# Design review: a minibinder against PrtN

The target was the pyocin activator protein PrtN from Neisseriaceae.

Target sequence: MKHQYLDDKPTTAFILTMRYNSPYVLLDKVLQDYLPHINPKTAYQKANSQELPFPVFKADKNSNKSKFIVRITDLAKWLDNCAQDAEDEWKKVNE

Starting binder: QSEFYKKYGNKPLSSKKDLRAVLKWVEEKIAETKAASYPNEEIKRESLEYFREHEADFKRRLQ

Predicted starting complex, target first:
């Protein structure tokens, strides 16, 4: 009770919004920060076919020059799922 | 920007001082978003809605 109102931890989405100063972020930044090992050509091919582990979109769907954008809440969901999967594997080994 | 994240990104918001600092940051982002040019007006509107929802939540927590 005593710390319930003052010990709130920010959600993953809000943490990422603080990181990027926006609830939307360019895919290029996400790749650099979270998937730096993926070949850029492969990453853009996966973006075009929605095969990345999070949805992507373009601000202008009709322009090849328009960059892919990621909604922070979708990125946060992917990271939380990764963390949950890791915790589940950890439990299998340590319980 | 990144300095704010370094200070508050992994910190529990355990005090009213911390809540006021984060609220001030959110209000700064609202002002910046209003002033900024966006390639898509829907992105601007949704960004403002996101920040305003958090602004309201932090104001309520500070009551």
């Amino acid at each position: 009770m005593k710390h319930q109102y003052l010990d709130d931890k920010p959600t993953t989405a809000f943490i990422l919004t603080m990181r990027y100063n926006s609830p939307y972020v360019l895919l290029d930044k996400v790749l650099q920060d979270y998937l730096p090992h993926i070949n850029p050509k492969t990453a853009y091919q996966k973006a075009n076919s929605q095969e990345l582990p999070f949805p992507v979109f373009k601000a202008d769907k009709n322009s090849n020059k328009s960059k892919f954008i990621v909604r922070i809440t979708d990125l946060a969901k992917w990271l939380d799922n990764c963390a949950q999967d890791a915790e589940d594997e950890w439990k299998k080994v340590n319980e | 920007q990144s300095e704010f994240y370094k200070k508050y990104g992994n910190k529990p918001l355990s005090s009213k001082k911390d809540l006021r600092a984060v609220l001030k940051w959110v209000e700064e982002k609202i002002a910046e978003t209003k002033a900024a040019s966006y390639p898509n007006e829907e992105i601007k509107r949704e960004s403002l809605e996101y920040f305003r929802e958090h602004e309201a939540d932090f104001k309520r927590r500070l009551q």

All structures and effects on binding described here were computed, so they are plausible predictions rather than measurements.

## Step 1: K16I/W25M

K16I/W25M was predicted to impair binding severely. In binder helix 2, K16 had lacked a steady partner, whereas W25 had rested against target F14, T17 and M18. The variant could not be placed reliably on the target. Removing the broad indole from this largely nonpolar patch was the likelier cause, though the edits were not separated. The starting binder remained the working design.

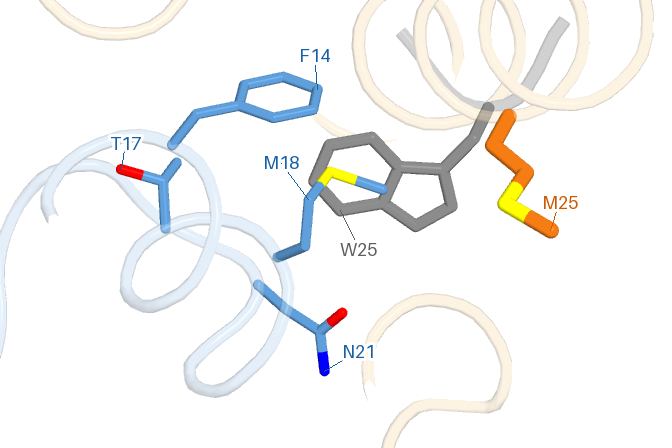
W25M beside target F14, T17, M18 and N21, with the old side chain gray, the new one orange and target residues blue. Throughout, dashed lines are the polar contacts of just the one model drawn; a bond that most other predictions lack is treated as absent in the text.

## Step 2: P39A/H54A

With P39A/H54A, predicted binding was stronger. Binder loop position 39 gave up its contact with target A59, while position 54 in helix 3 switched from target F14 to Q4. A small alanine may have let the helix settle more closely, but either edit could have supplied the gain. Both entered the working design.

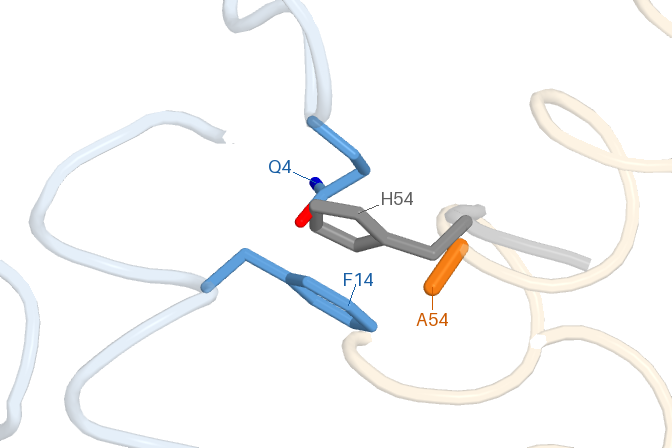
H54A with target Q4 and F14.

## Step 3: K29L/A54N

K29L/A54N was expected to hurt badly and was dropped. Binder K29 had hydrogen-bonded to target N21, and A54 had touched target Q4; afterwards, no dependable complex emerged. Leucine's side chain cannot hydrogen-bond, and asparagine adds bulk and polarity, so either could have been responsible.

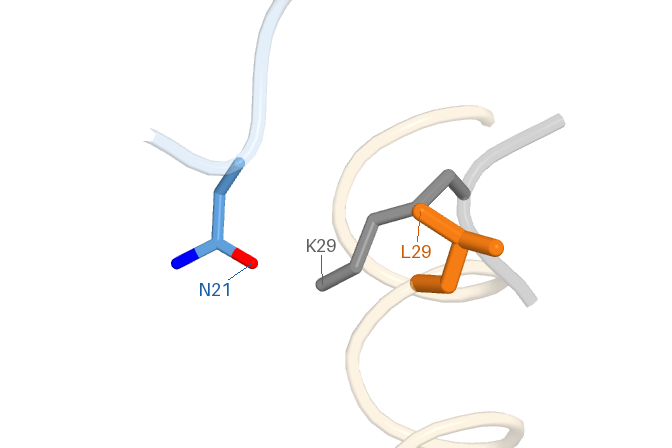
K29L near target N21, with the variant laid onto the earlier design's pose.

## Step 4: K29L/Y50S

For K29L/Y50S, the predicted effect was strongly negative, and neither edit was kept. Binder Y50, in helix 3, had hydrogen-bonded to target Q4 and T17 and lain against T17 and P23. The variant's placement was uncertain. Serine was probably too short to cover that surface, although K29L again removed a polar partner for target N21.

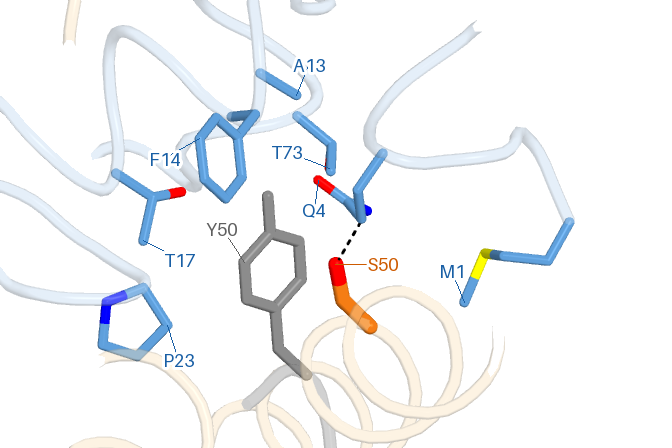
Y50S among target residues including Q4, T17 and P23.

## Step 5: F4I/K29R

F4I/K29R was predicted to improve binding and joined the working design. In helix 1, isoleucine preserved the packing against target M18, so a ring appeared unnecessary there. Binder R29 leaned on target N21 where lysine had formed a hydrogen bond, and binder W25 gained both packing and a hydrogen bond with N21. That rearrangement may explain the gain, which could not be assigned to one edit.

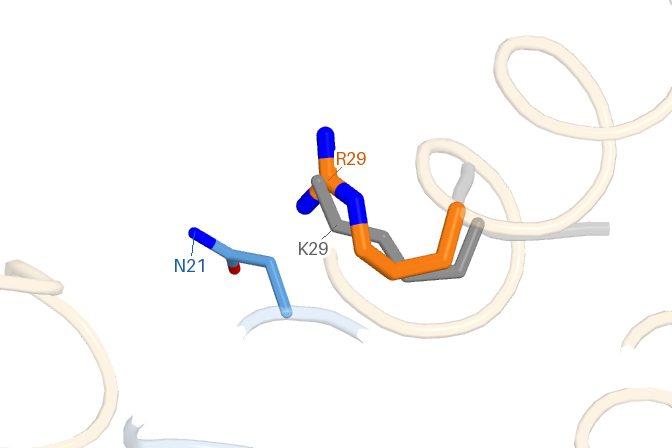
K29R beside target N21.

## Step 6: Y5Q/N40Y

Y5Q/N40Y made predicted binding weaker and was set aside. Glutamine in helix 1 still reached target I15, M18 and R19. At loop position 40, tyrosine exchanged a hydrogen bond to the target A59 backbone for one to D60, touching both residues. Elsewhere, binder Y8 and F58 gained contacts, while R61 lost its bond to the target D7 backbone. The additions perhaps failed to offset the lost backbone bonds and glutamine's smaller nonpolar surface.

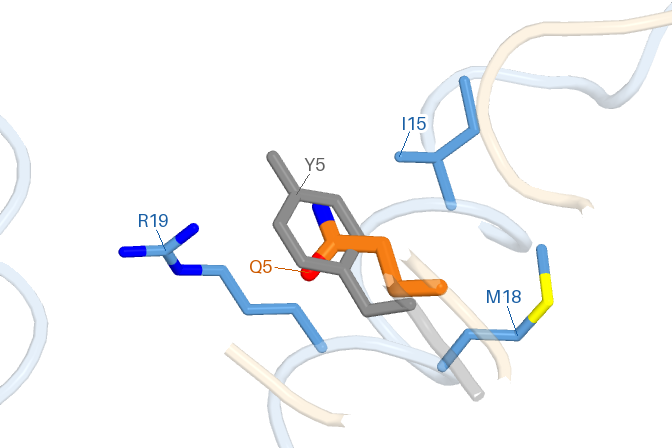
Y5Q with target I15, M18 and R19.

## Step 7: A54Q/F58V

A54Q/F58V was expected to hurt, so the working design stood. Binder position 54 moved from target Q4 to F14, and position 58, also in helix 3, kept target F14 but lost target Y5. Binder L13 picked up target P10, while W25 lost target F14. Redistributing bulk may have spoiled the fit around that phenylalanine.

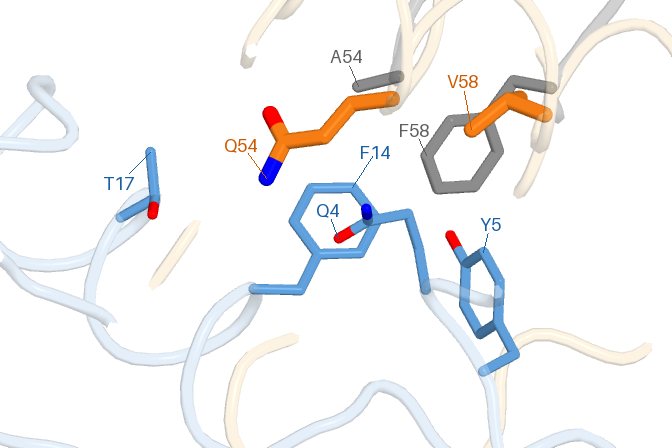
A54Q/F58V with target Q4, Y5, F14 and T17.

## Step 8: E46I/Y50R

E46I/Y50R left predicted binding about the same and was not adopted. Isoleucine in helix 3 retained packing against target Y24 without glutamate's hydrogen bond. Arginine still reached target P23, but lost target F14 and T17 and approached the like charge of target K2. Neither lost hydrogen bond, to Y24 or T17, seemed indispensable, although opposing effects of the edits could have cancelled.

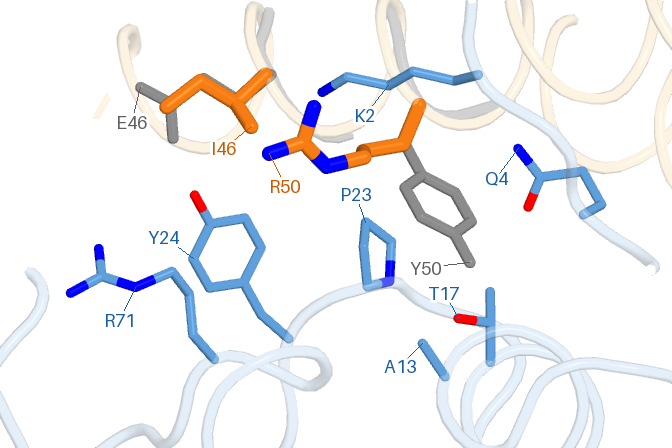
E46I/Y50R with target residues including K2, T17, P23 and Y24.

## Step 9: S15A/E42D

S15A/E42D was expected to help, and both edits were carried into the working design. Neither binder position, 15 in a loop or 42 in helix 3, touched the target consistently before or after. The contacts did not explain the gain.

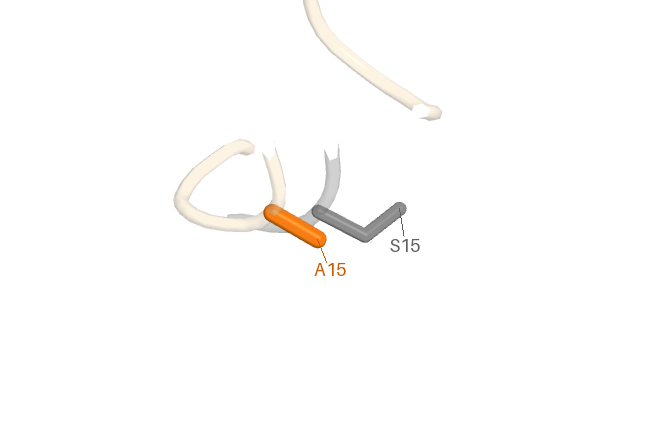
S15A, with no target residue near enough to be drawn.

## Step 10: S47F/Y50S

After S47F/Y50S, predicted binding was far weaker, and the pair was discarded. Binder S47 had sat against target P23, while Y50 had spanned target H3, Y5, T17 and P23. No trustworthy arrangement was found for the variant. Phenylalanine may have crowded the proline while serine left a gap beside it.

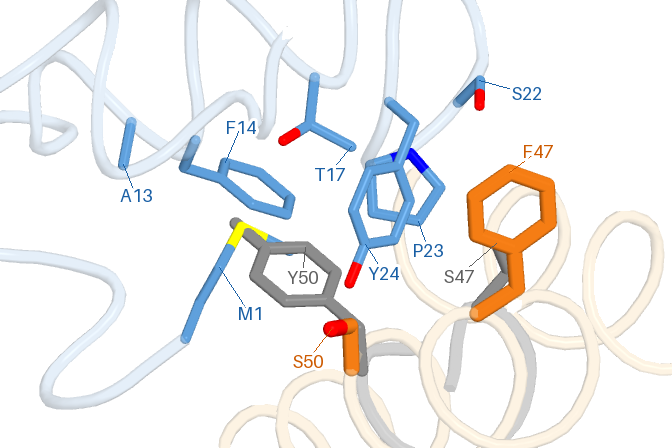
S47F/Y50S with target residues including T17, S22, P23 and Y24.

## Step 11: L13M/A54W

L13M/A54W had a strongly negative predicted effect and was rejected. Binder loop residue L13 had nestled against target L6 and P10, making a backbone-to-backbone hydrogen bond with target D8; A54 had touched target Y5. Both replacements contacted target F14 instead, and binder W25 lost it. Because methionine offers the same backbone groups as leucine, the missing bond suggested a shift in pose.

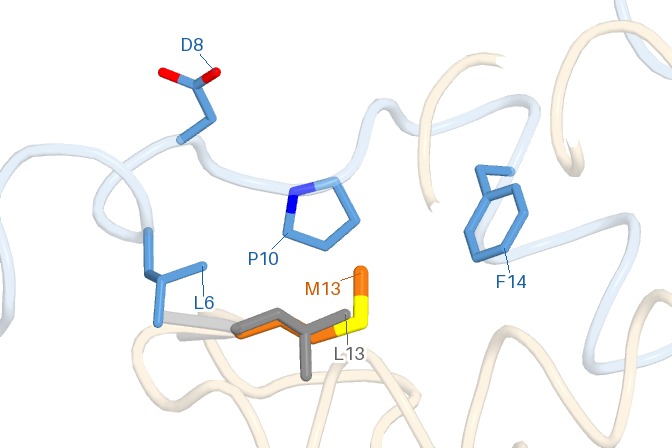
L13M with target L6, D8, P10 and F14.

## Step 12: L13Q/R29E

L13Q/R29E was predicted to impair binding greatly, leaving the working design unchanged. The modelled complex was too uncertain to interpret. Glutamine brought a polar amide to a position that had faced nonpolar target L6 and P10, while glutamate shortened the side chain beside target N21 and reversed its charge. Either could have disrupted the fit.

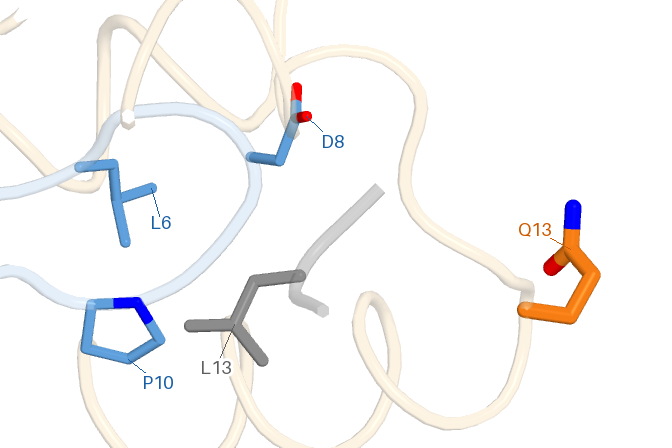
L13Q near target L6, D8 and P10, with the variant superimposed on the earlier design's pose.

## Step 13: S2Y/F51W

S2Y/F51W was expected to hurt substantially and was not retained. Binder S2 had hydrogen-bonded to the target M18 backbone, whereas tyrosine only grazed target R19. In helix 3, tryptophan added target N21 to contacts with T17, S22 and P23. Binder E53 gained target K2, but Y50 lost its hydrogen bond to target T17. The larger rings may have cost more in local fit than they added in coverage.

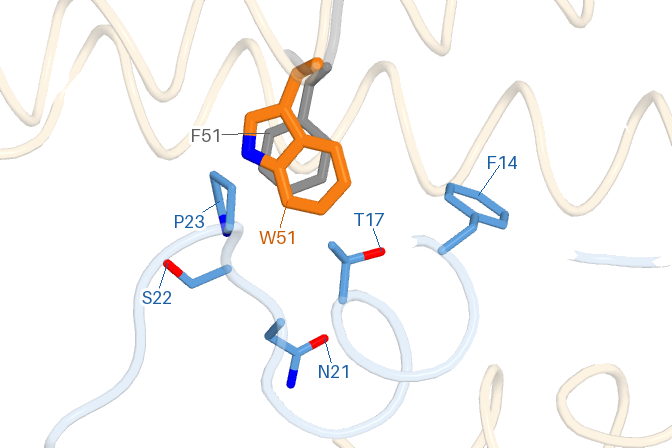
F51W with target F14, T17, N21, S22 and P23.

## Step 14: G9F/N10G

With G9F/N10G, predicted binding was weaker, so the earlier loop was kept. Binder G9 had only brushed target P10, I15 and M18; phenylalanine packed against I15, and position 10 still had no steady partner. Moving a glycine may have disturbed the loop's shape, but the contacts gave no clear explanation.

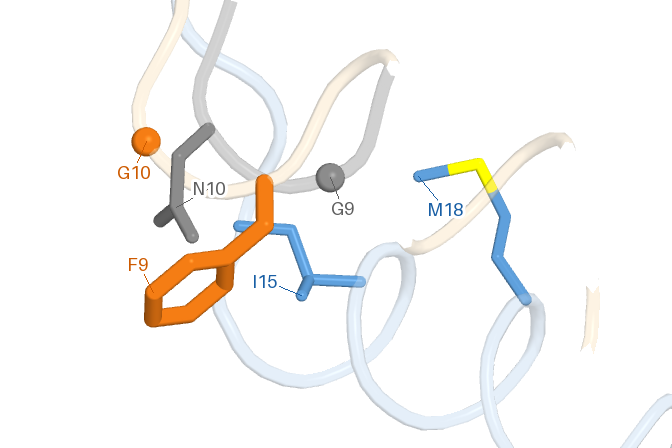
G9F/N10G near target I15 and M18.

## Step 15: I4T/F51A

I4T/F51A was predicted to impair binding sharply and was dropped. Binder I4 had covered target M18, and F51 had covered target T17, S22 and P23. The variant had no convincing placement. Both edits reduced hydrophobic surface, which probably undermined packing along this stretch of the target.

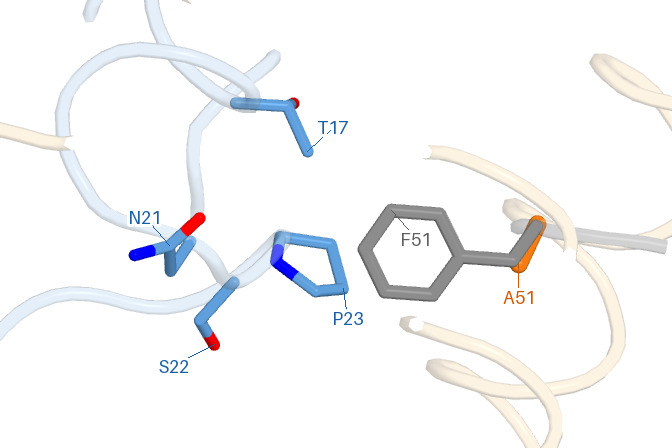
F51A with target T17, N21, S22 and P23.

## Step 16: Y5D/A54V

For Y5D/A54V, predicted binding was much weaker, and the working design stood. Aspartate kept target M18 and R19 but lost I15, while valine left target Y5 and scarcely reached F14. Binder L13 lost its backbone bond to target D8, and binder V22 and W25 came away from target F14. Any attraction between aspartate and target R19 apparently could not compensate for this wider loosening.

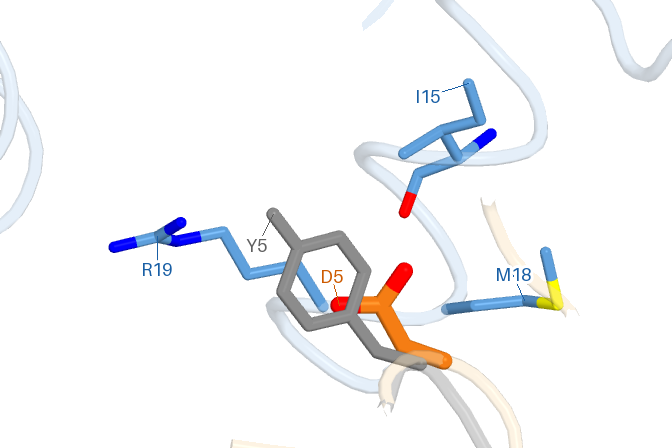
Y5D with target I15, M18 and R19.

## Step 17: L13M/S47D

L13M/S47D was expected to hurt severely and was discarded. Binder L13 had engaged target L6, D8 and P10, and S47 had touched target P23; the variant could not be positioned with confidence. Methionine may have fitted less well than branched leucine, and burying a charge against proline could also have been costly.

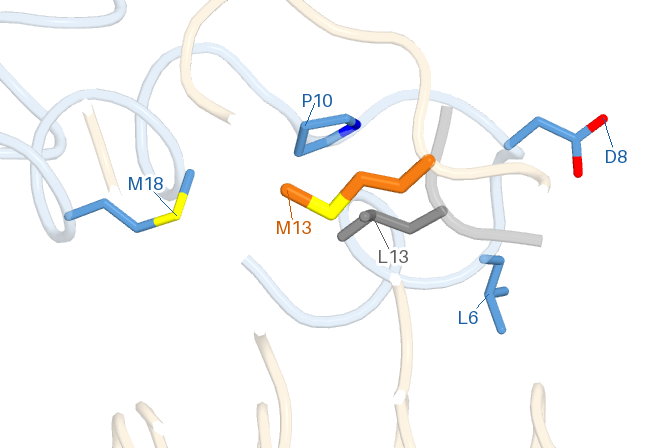
L13M with target L6, D8, P10 and M18.

## Step 18: V22F/D57M

V22F/D57M had a large negative predicted effect and was not kept. Position 22 in helix 2 switched from target F14 to M18. In helix 3, methionine reached target M1 and Q4 as well as target Y5. Binder Y50 gained target Q4 and F14, but W25 lost its packing against target N21. Despite the new contacts, the bulkier residues may have displaced helix 2.

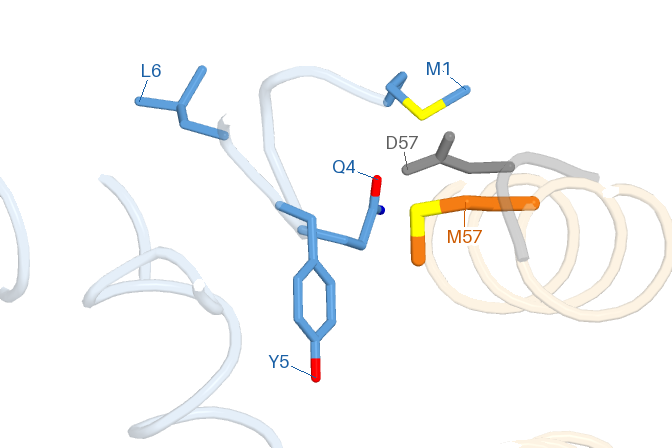
D57M with target M1, Q4, Y5 and L6.

## Step 19: S2N/Y50W

S2N/Y50W was predicted to impair binding, and the working design was retained. Asparagine kept the hydrogen bond to the target M18 backbone and added bonds to the R19 backbone and N21. Tryptophan kept packing against target H3, T17 and P23, added A13 and T73, and made a backbone hydrogen bond with Q4. It lost target Y5 and the T17 hydrogen bond. These mixed changes did not clearly explain the result.

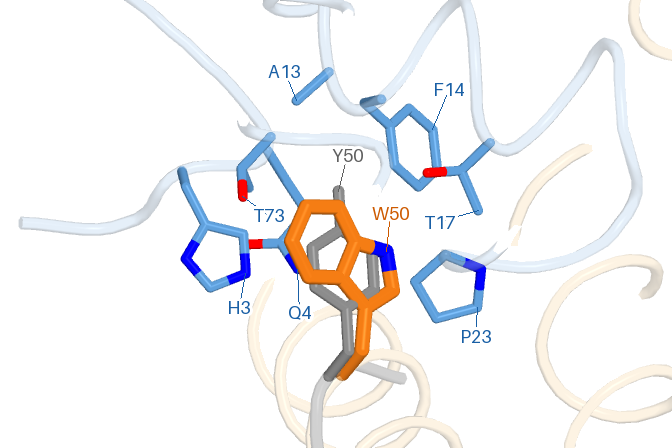
Y50W among target residues including H3, Q4, A13, T17, P23 and T73.

## The final design and what PrtN wants

The best design was the one reached in step 9, carrying F4I/S15A/K29R/P39A/E42D/H54A. Its predicted binding was far stronger than the starting binder's, and its interface was modelled with confidence.

Final binder: QSEIYKKYGNKPLSAKKDLRAVLKWVEERIAETKAASYANEDIKRESLEYFREAEADFKRRLQ

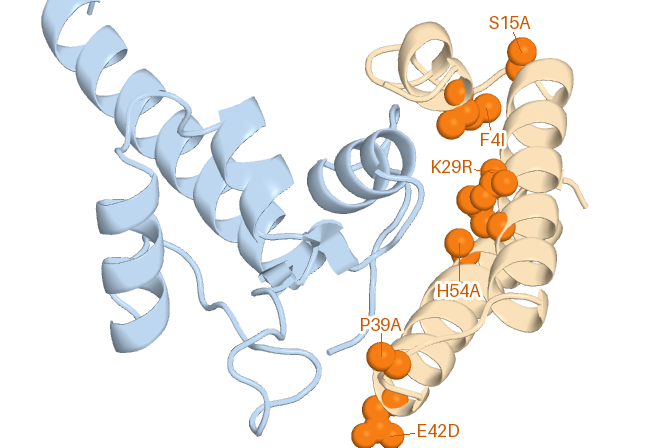
The whole final complex, with the target pale blue, the binder pale orange and side chains that differ from the start as orange spheres.

The predictions favored hydrophobic coverage of the target helix: binder V22, W25, V26 and F58 around target F14, and binder I4 and Y5 against target M18. Binder Y50 and F51 covered target T17 and P23, with a small S47 alongside. Position 50 appeared to need a long side chain, though not necessarily an aromatic one.

At the edges, the favored design placed binder L13 against target L6 and P10, with its backbone bonded to D8. Binder R29 and W25 met target N21, binder I43 and E46 met target Y24, and binder S2 and N40 bonded to the backbones of target M18 and A59, respectively. Alanine was favored at position 54, facing the target's N-terminal segment.

Because edits always came in pairs, these preferences remain inferences. The predictions argued against shrinking binder W25 or F51, putting serine at 50, replacing L13 or binder Y5, enlarging positions 22, 47 or 54, and removing the positive side chain at 29. They favored preserving the existing fit over adding contacts with extra bulk.